The binder covered a short helix of the Fe-S cluster assembly iron-binding protein IscA from Amycolatopsis azurea, along with the charged loop that followed it and a neighboring patch of strand. All structures and effects on binding described here were a computer model's plausible estimates, and none was measured.

The target sequence was: MFTITESAAEAINHLTTAQDVRARGGLRMTLNDLPEDGSALSVEVTAHPAPGDDVIDAAGTQVFLARETRVRLTDKFLDVRKDIDGHFTFLVATSR

The starting antibody Fv, numbered sequentially along each chain, was: VH: QVQLVQSGAEVKKPGASVKVSCKASGYSFTSHWMHWVRQAPGQGLEWIGKIYPFFDTEHFNQKFEDRATLTVDRSTSTVYMELSSLRSEDTAVYYCAKQKKGELDYWGQGTTVTVSS VL: DIQMTQSPSSLSASVGDRVTITCRTSGNIDDDLAWYQQKPGKAPKLLIYNADTLEDAVPSRFSGSGSGTDYTLTISSLQPEDFATYYCQHYYDRLYTFGGGTKVEIK

Backbone model:
């Protein structure tokens, strides 16, 4: 099961609100392969899911998973860190 | 209860600037856009611009981009609108309004700004 | 810039009449449209958002309809307290534009 922390949901809500897409928008996620067997998380704020996206509606926010991404996120969760400048960095971690 | 309380009426001369405040209460101030809208005597509503207090992000109607500035004081939950290089056609009632999702669900009482020589 | 054309600019009607006000846009706004009521000396009050959804505590005699570029506010049975000016307003694509307004006068 893929889950979203309260901190990540709050960050997505600020980002979608600031881009004025809060009503129907969300954070779209894609995992890209890395040369050393890792994955790079790509995120973007979008006004609508793309065709074929899985839509996760949790904690008052929306996350859109590109079709192939959902299976790769099994037993993982979306979290966020905020730096001193107020920038959000999203990360995917393993549930314990 | 959501409340938006604006500063009092202003009388200015052409070429001056005016700064109107809007103090918000009853909701999460930093989580909603705050808009400014004006209405000249006998005229319709005109959108000036908006600010998102969490990031200080501003968007303006092109008409006002060069003369309007929006700022926030998060410690007092207050938004300020400053309009410079005033002209007689800037005489109007100025409103702040809270955005819910896209709609403006709560409005301040209005601040009359009169620009006359 | 999406332009808003609201009509009529004014109308006179009797208590109990059905009143319709139209708002046309220069491009599709995807139902990102609100209707406001303003009485003299007062701030505007939200009536309808997303083209057809009634704001809480707004009487059911108010309704919104339309899609794309053509939108309508209807008052099914005009009451004395409905004497006001009505504005449409889009919030499509991060911009906000108001229609010119419709003054509703009671005969």
């Amino acid at each position: 099961m893929f889950t979203i922390t309260e901190s990540a949901a709050e960050a997505i809500n600020h980002l979608t609100t600031a881009q004025d897409v809060r009503a129907r928008g969300g954070l779209r996620m894609t995992l890209n392969d890395l040369p050393e067997d890792g994955s790079a998380l790509s995120v973007e704020v979008t006004a609508h899911p793309a065709p074929g996206d899985d839509v996760i509606d949790a904690a008052g926010t929306q996350v859109f998973l590109a079709r192939e991404t959902r299976v790769r996120l099994t037993d993982k969760f979306l979290d966020v860190r905020k730096d001193i400048d107020g920038h959000f960095t999203f990360l995917v971690a393993t549930s314990r | 209860q959501v409340q938006l309380v604006q500063s009092g009426a202003e009388v200015k001369k052409p070429g001056a600037s005016v700064k109107v405040s809007c103090k918000a209460s009853g909701y999460s101030f930093t989580s909603h856009w705050m808009h400014w809208v004006r209405q000249a005597p006998g005229q319709g509503l005109e959108w000036i611009g908006k600010i998102y207090p969490f990031f200080d992000t501003e968007h303006f109607n092109q008409k006002f981009e060069d003369r309007a500035t929006l700022t926030v004081d998060r410690s007092t939950s207050t938004v300020y609108m400053e309009l410079s290089s005033l002209r007689s056609e800037d005489t109007a009632v100025y409103y702040c309004a809270k955005q819910k999702k896209g709609e403006l669900d709560y409005w301040g009482q209005g601040t009359t700004v009169t620009v006359s020589s | 810039d999406i332009q808003m054309t609201q009509s009529p600019s004014s109308l006179s009607a009797s208590v109990g009449d059905r009143v319709t006000i139209t708002c046309r846009t220069s491009g599709n706004i995807d139902d990102d449209l609100a209707w406001y009521q303003q009485k003299p000396g007062k701030a505007p009050k939200l009536l309808i958002y997303n083209a057809d959804t009634l704001e809480d505590a707004v009487p059911s005699r108010f309704s919104g309809s339309g899609s794309g570029t053509d939108y309508t506010l209807t008052i099914s049975s005009l009451q004395p307290e409905d004497f006001a000016t009505y504005y449409c307003q889009h919030y499509y694509d991060r911009l906000y534009t108001f229609g010119g307004g419709t003054k509703v006068e009671i005969k």

Binder residues are labeled heavy or light, and the rest belong to the target. In this first baseline, heavy Trp33, Tyr52, Phe54 and Phe55 lay against the helix, with both phenylalanines reaching Phe88. Heavy Lys50 formed a salt bridge with Asp20.

The first mutant, with arginine in place of heavy Trp33, phenylalanine in place of heavy Lys101, lysine in place of light Arg94 and arginine in place of light Tyr96, had much weaker predicted binding. It could not be placed reliably. The tryptophan had covered Thr17 and Ala18 and hydrogen-bonded to the Thr17 backbone, a fit that flexible arginine might not reproduce.

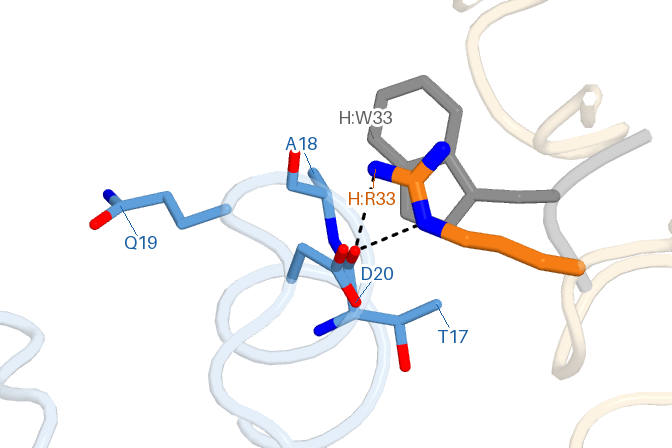
Arginine in place of heavy Trp33 near target Thr17 and Ala18, with the old side chain gray, the new one orange and target residues blue. Dashes in these pictures mark polar contacts in a single prediction; only those that persist from model to model count as bonds in the text.

Serine in place of heavy Phe54 and tyrosine in place of light Asp32 were predicted to diminish binding greatly, leaving the pose uncertain. The swaps removed a ring that had rested on His14 and Phe88 and a charge that had paired with Arg24.

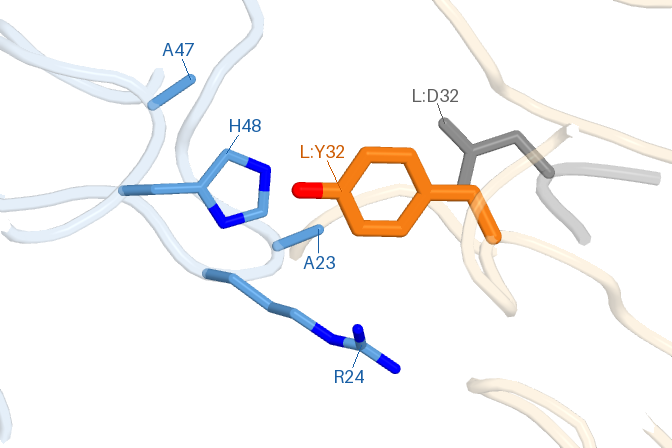
Tyrosine in place of light Asp32 near target Ala23 and Arg24.

With arginine in place of heavy Ser31 and phenylalanine in place of heavy Tyr52, predicted binding was far weaker, and no dependable pose emerged. Tyr52 had lain across His14, Thr17 and Ala18 and hydrogen-bonded to His14. Phenylalanine lacked the hydroxyl for that bond, though arginine could also have crowded a spot where serine only grazed the helix.

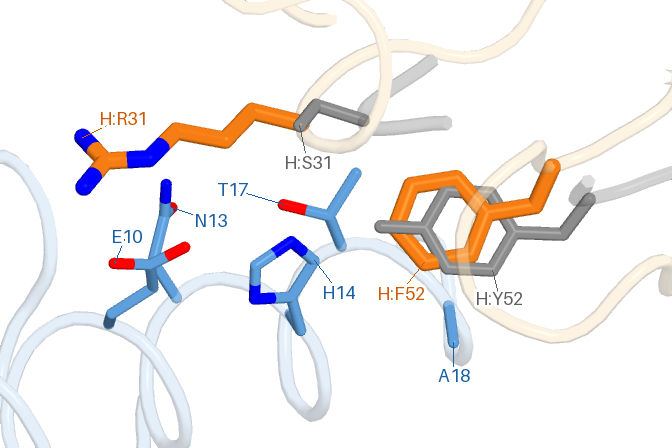
Phenylalanine in place of heavy Tyr52 and arginine in place of heavy Ser31 near target His14 and Thr17.

Tyrosine in place of heavy Ser31, leucine in place of heavy Lys50, phenylalanine in place of heavy Tyr52 and isoleucine in place of heavy Phe54 were predicted to diminish binding sharply. The pose was unresolved, and the mutant lacked both the Tyr52 hydroxyl and the charge that had met Asp20.

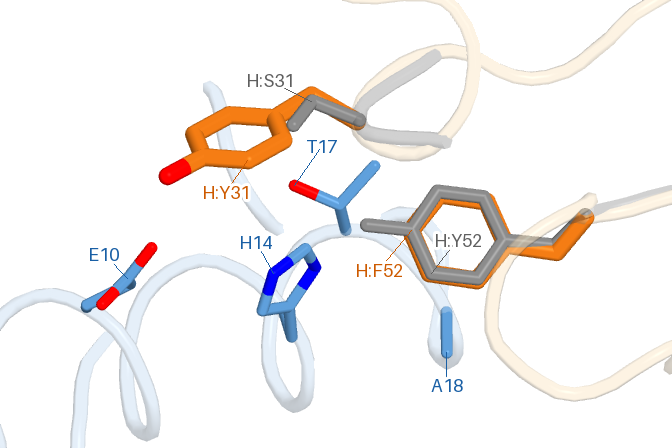
Phenylalanine in place of heavy Tyr52 and tyrosine in place of heavy Ser31, overlaid on the baseline pose near target His14 and Thr17.

Leucine in place of light Asp30 and histidine in place of light Arg94 left predicted binding about the same. Histidine preserved arginine's hydrogen bond to the Gln19 backbone and its packing against Gln19 and Asp20. Position 30 gained a backbone hydrogen bond with Arg24, to no evident benefit, and the baseline stayed.

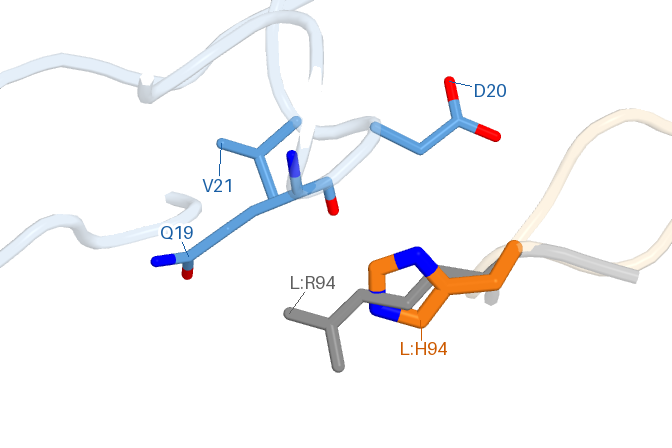
Histidine in place of light Arg94 near target Gln19 and Asp20.

For serine in place of heavy Tyr52, lysine in place of light Asp32, leucine in place of light Arg94 and threonine in place of light Tyr96, predicted binding was much weaker. No trustworthy pose remained. Serine was probably too small to cover the helix, and lysine reversed the charge facing Arg24.

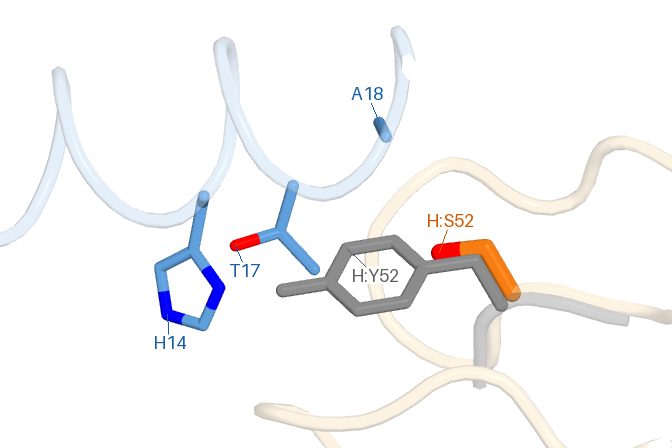
Serine in place of heavy Tyr52, overlaid on the baseline pose near target His14, Thr17 and Ala18.

Tyrosine in place of heavy Phe54 and methionine in place of heavy Leu104 were predicted to boost binding, and this mutant became the baseline. Tyrosine kept the ring against His14 and Phe88 and added a hydrogen bond to Lys82, although heavy Trp33 stopped packing against Thr17. Position 104 had no lasting target contact before or after, making tyrosine the likelier contributor, but the swaps were not tested apart.

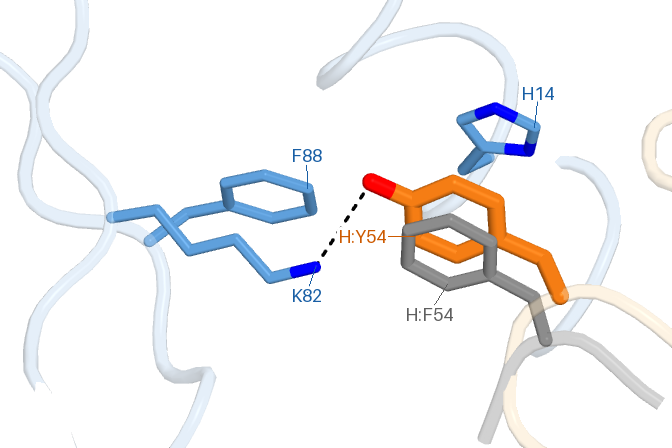
Tyrosine in place of heavy Phe54 near target His14, Lys82 and Phe88.

Glutamine in place of heavy Ser31 and phenylalanine in place of heavy Tyr52 made predicted binding far weaker. The pose again became uncertain with a different residue at 31, strengthening the suspicion that the hydroxyl's bond to His14 mattered.

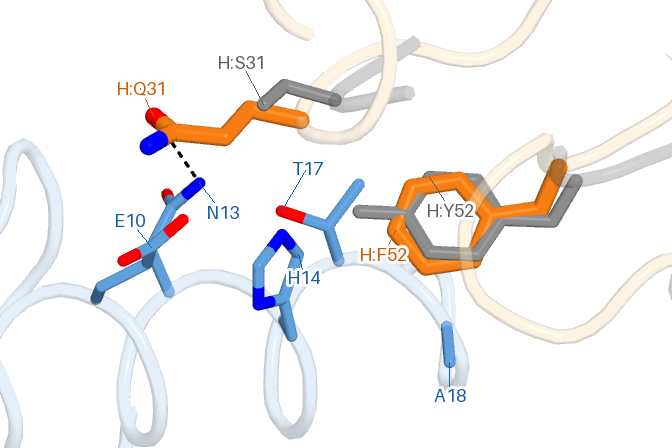
Phenylalanine in place of heavy Tyr52 and glutamine in place of heavy Ser31 near target His14 and Thr17.

Leucine in place of heavy Tyr52 and methionine in place of light Asp30 were predicted to diminish binding severely, with no reliable placement. Asp30 had no persistent contact in this baseline, so suspicion fell on the loss of tyrosine's ring and hydroxyl.

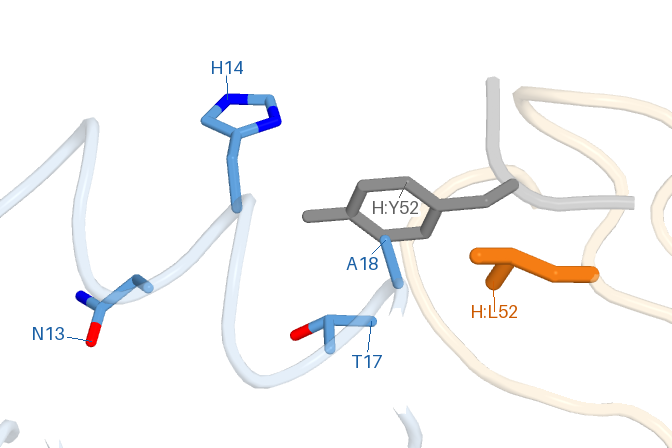
Leucine in place of heavy Tyr52 near target His14, Thr17 and Ala18.

With alanine in place of heavy Ser31, lysine in place of heavy Tyr54, leucine in place of light Asp32 and arginine in place of light Tyr96, predicted binding was plainly weaker. Lysine still touched His14 but lost Phe88 and Lys82. Heavy Tyr52 and Phe55 no longer packed against His14, and Phe55 also left Phe88. Light Arg96 gained a salt bridge to Asp20 and light Leu32 touched Arg24, while heavy Lys101 came close to the like-charged Arg22. The new loop contacts apparently could not repay the loosened aromatic cluster.

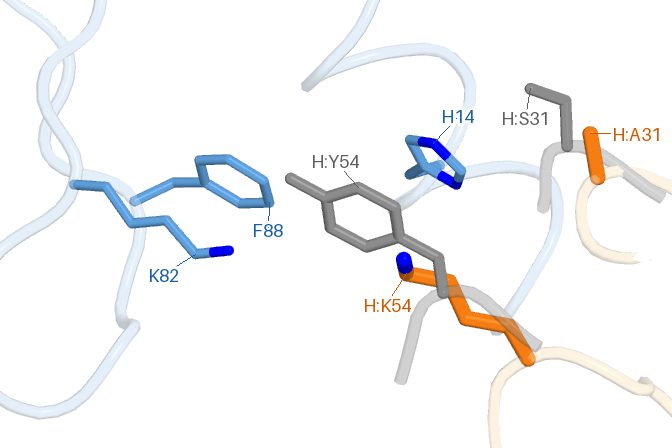
Lysine in place of heavy Tyr54 and alanine in place of heavy Ser31 near target His14, Lys82 and Phe88.

Leucine in place of heavy Ser31, Tyr54 and Phe55, with tryptophan in place of heavy Tyr52, was predicted to diminish binding greatly. The model found no convincing pose. The leucines at 54 and 55 offered no flat rings to His14 and Phe88, and tryptophan may have been too bulky for tyrosine's seat.

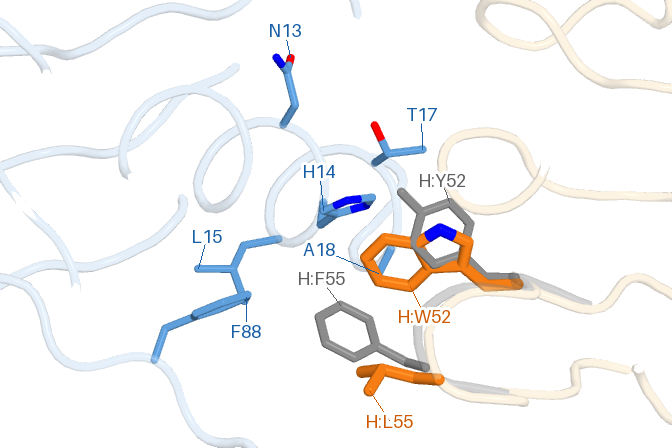
Tryptophan in place of heavy Tyr52 and leucine in place of heavy Phe55, overlaid on the baseline pose near target His14, Ala18 and Phe88.

Tyrosine in place of heavy His32, arginine in place of heavy Trp33, lysine in place of light Arg94 and serine in place of light Tyr96 gave much weaker predicted binding and an unsettled pose. Trp33, which had held Thr17 and Ala18, was again a suspect, but both mutants lacking it also altered light Arg94 and Tyr96 beside Asp20.

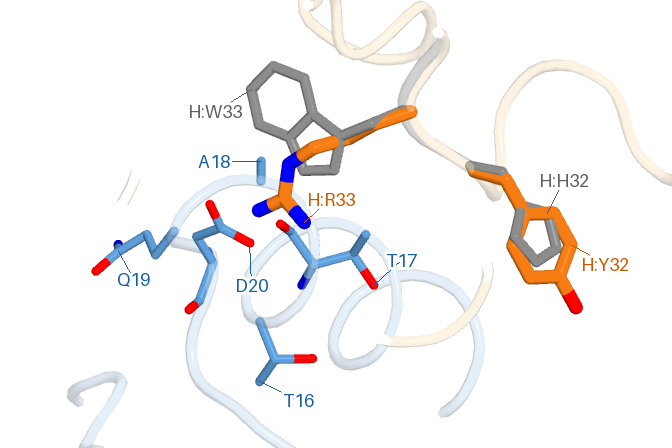
Arginine in place of heavy Trp33 and tyrosine in place of heavy His32, overlaid on the baseline pose near target Thr17 and Ala18.

Given glycine in place of heavy Ser31 and arginine in place of heavy Tyr52, predicted binding was far weaker, and the binder could not be located with confidence. Arginine could donate hydrogen bonds, but presumably lacked the shape to lie along the helix as tyrosine had.

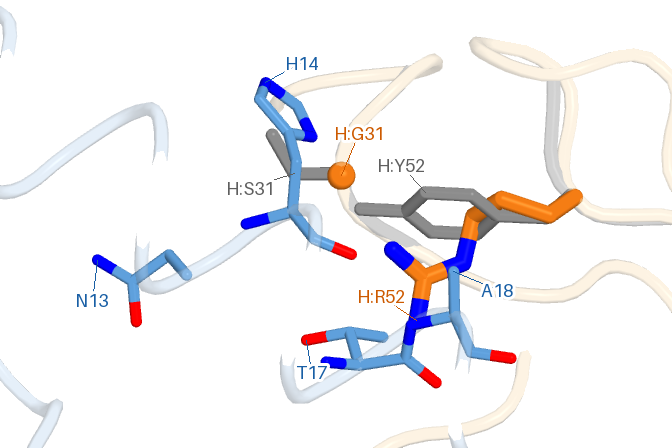
Arginine in place of heavy Tyr52 and glycine in place of heavy Ser31, overlaid on the baseline pose near target His14 and Thr17.

Aspartate in place of heavy Ser31 and glutamine in place of heavy Tyr52 were predicted to diminish binding steeply. Glutamine kept only the packing against Thr17, and the binder shifted, gaining loop contacts while heavy Tyr54 and Phe55 lost Phe88. This suggested that Tyr52 helped position its neighbors.

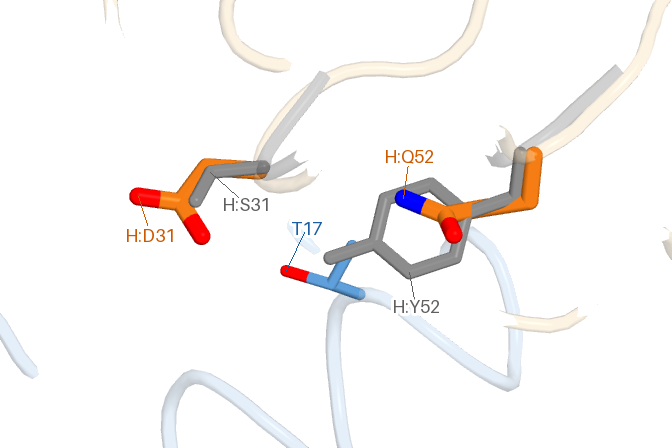
Glutamine in place of heavy Tyr52 and aspartate in place of heavy Ser31 near target Thr17, with the baseline binder overlaid on the new pose.

With serine in place of heavy Thr30 and glutamate in place of light Asp32, predicted binding was essentially unchanged, and the baseline stood. Serine brushed His14 as threonine had. The longer glutamate formed a salt bridge with Arg22, whereas aspartate had no stable partner in this baseline. The contacts did not explain why this brought no gain.

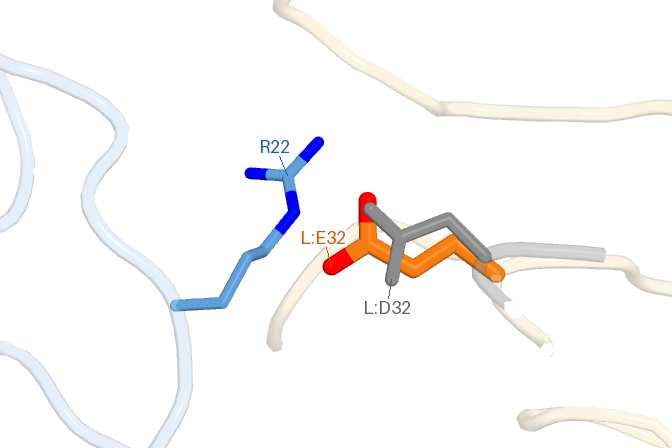
Glutamate in place of light Asp32 near target Arg22.

Isoleucine in place of heavy Glu58, serine in place of heavy Gln99, arginine in place of heavy Lys101 and glutamate in place of light Asp30 made predicted binding stronger, and all entered the baseline. Lys101 had lacked a lasting contact, but arginine hydrogen-bonded to Thr16, Thr17 and the Val21 backbone and packed against Thr17. Its broad guanidinium group seemed well suited to these scattered oxygens. Light Glu30 made a backbone hydrogen bond with Arg22, heavy Lys100 bonded to Asn13, and heavy Trp33 packed against Thr17 again. Ile58 and Ser99 stayed clear of the target. No swap could be credited alone.

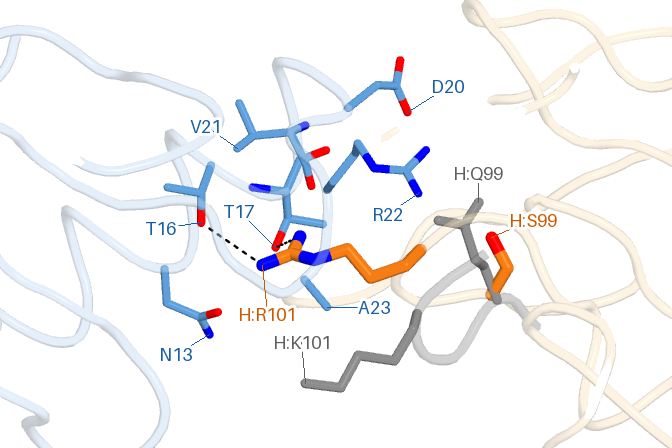
Arginine in place of heavy Lys101 and serine in place of heavy Gln99 near target Thr16, Thr17 and Val21.

Methionine in place of heavy Phe55 and lysine in place of heavy Arg101 were predicted to diminish binding heavily. Methionine kept Leu15 but lost His14, Ala18 and Phe88. Lysine retained none of arginine's contacts despite sharing its charge, and the bonds from heavy Lys100 and light Glu30 also disappeared. Either swap could have driven the decline.

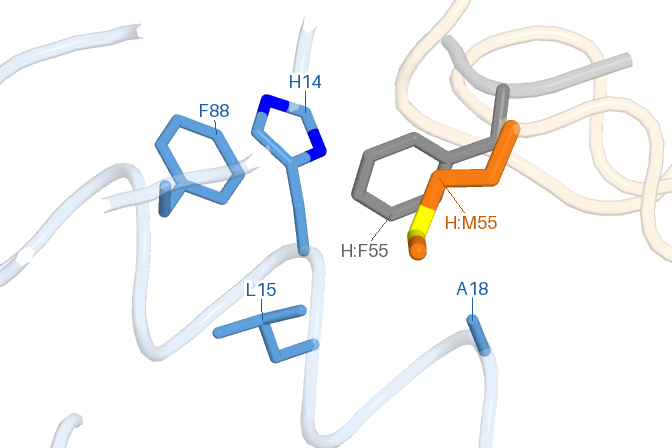
Methionine in place of heavy Phe55 near target His14, Leu15, Ala18 and Phe88.

The best design therefore carried heavy Tyr54, Ile58, Ser99, Arg101 and Met104, with light Glu30. Its predicted binding was far stronger than at the start, though its interface was modeled with only moderate confidence.

Its sequence was: VH: QVQLVQSGAEVKKPGASVKVSCKASGYSFTSHWMHWVRQAPGQGLEWIGKIYPYFDTIHFNQKFEDRATLTVDRSTSTVYMELSSLRSEDTAVYYCAKSKRGEMDYWGQGTTVTVSS VL: DIQMTQSPSSLSASVGDRVTITCRTSGNIEDDLAWYQQKPGKAPKLLIYNADTLEDAVPSRFSGSGSGTDYTLTISSLQPEDFATYYCQHYYDRLYTFGGGTKVEIK

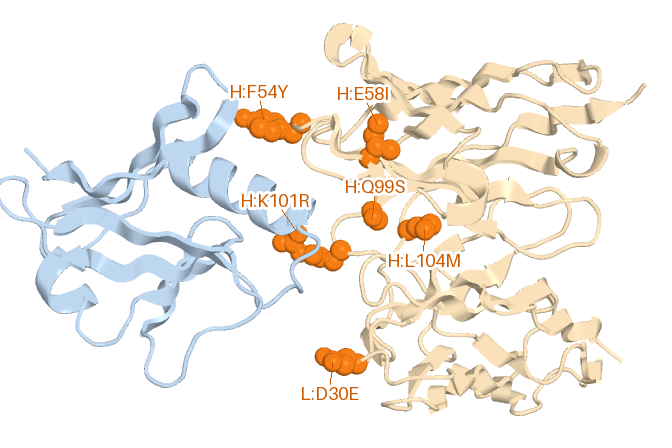
The whole final complex, with the target pale blue, the binder pale orange and side chains that differ from the start as orange spheres.

The predictions favored aromatic cover for the helix and Phe88: heavy Trp33 over Thr17 and Ala18, heavy Tyr52 hydrogen-bonded to His14, and rings at heavy 54 and 55. Tyrosine was preferred at 54, although its bond to Lys82 was absent from the final model. They also favored polar partners along the helix and loop: arginine at heavy 101 for Thr16, Thr17 and Val21, lysine at heavy 100 for Asn13, positive charges at heavy 50 and light 94 for Asp20, and an acid at light 32 for Arg22. Light 94 had tolerated histidine in the starting design.

They argued against replacing heavy Tyr52, even with phenylalanine, since every mutant lacking it had far weaker predicted binding, albeit always alongside other swaps. They likewise discouraged giving up the neighboring rings, or relying on extra salt bridges at the loop to make up for lost packing on the helix.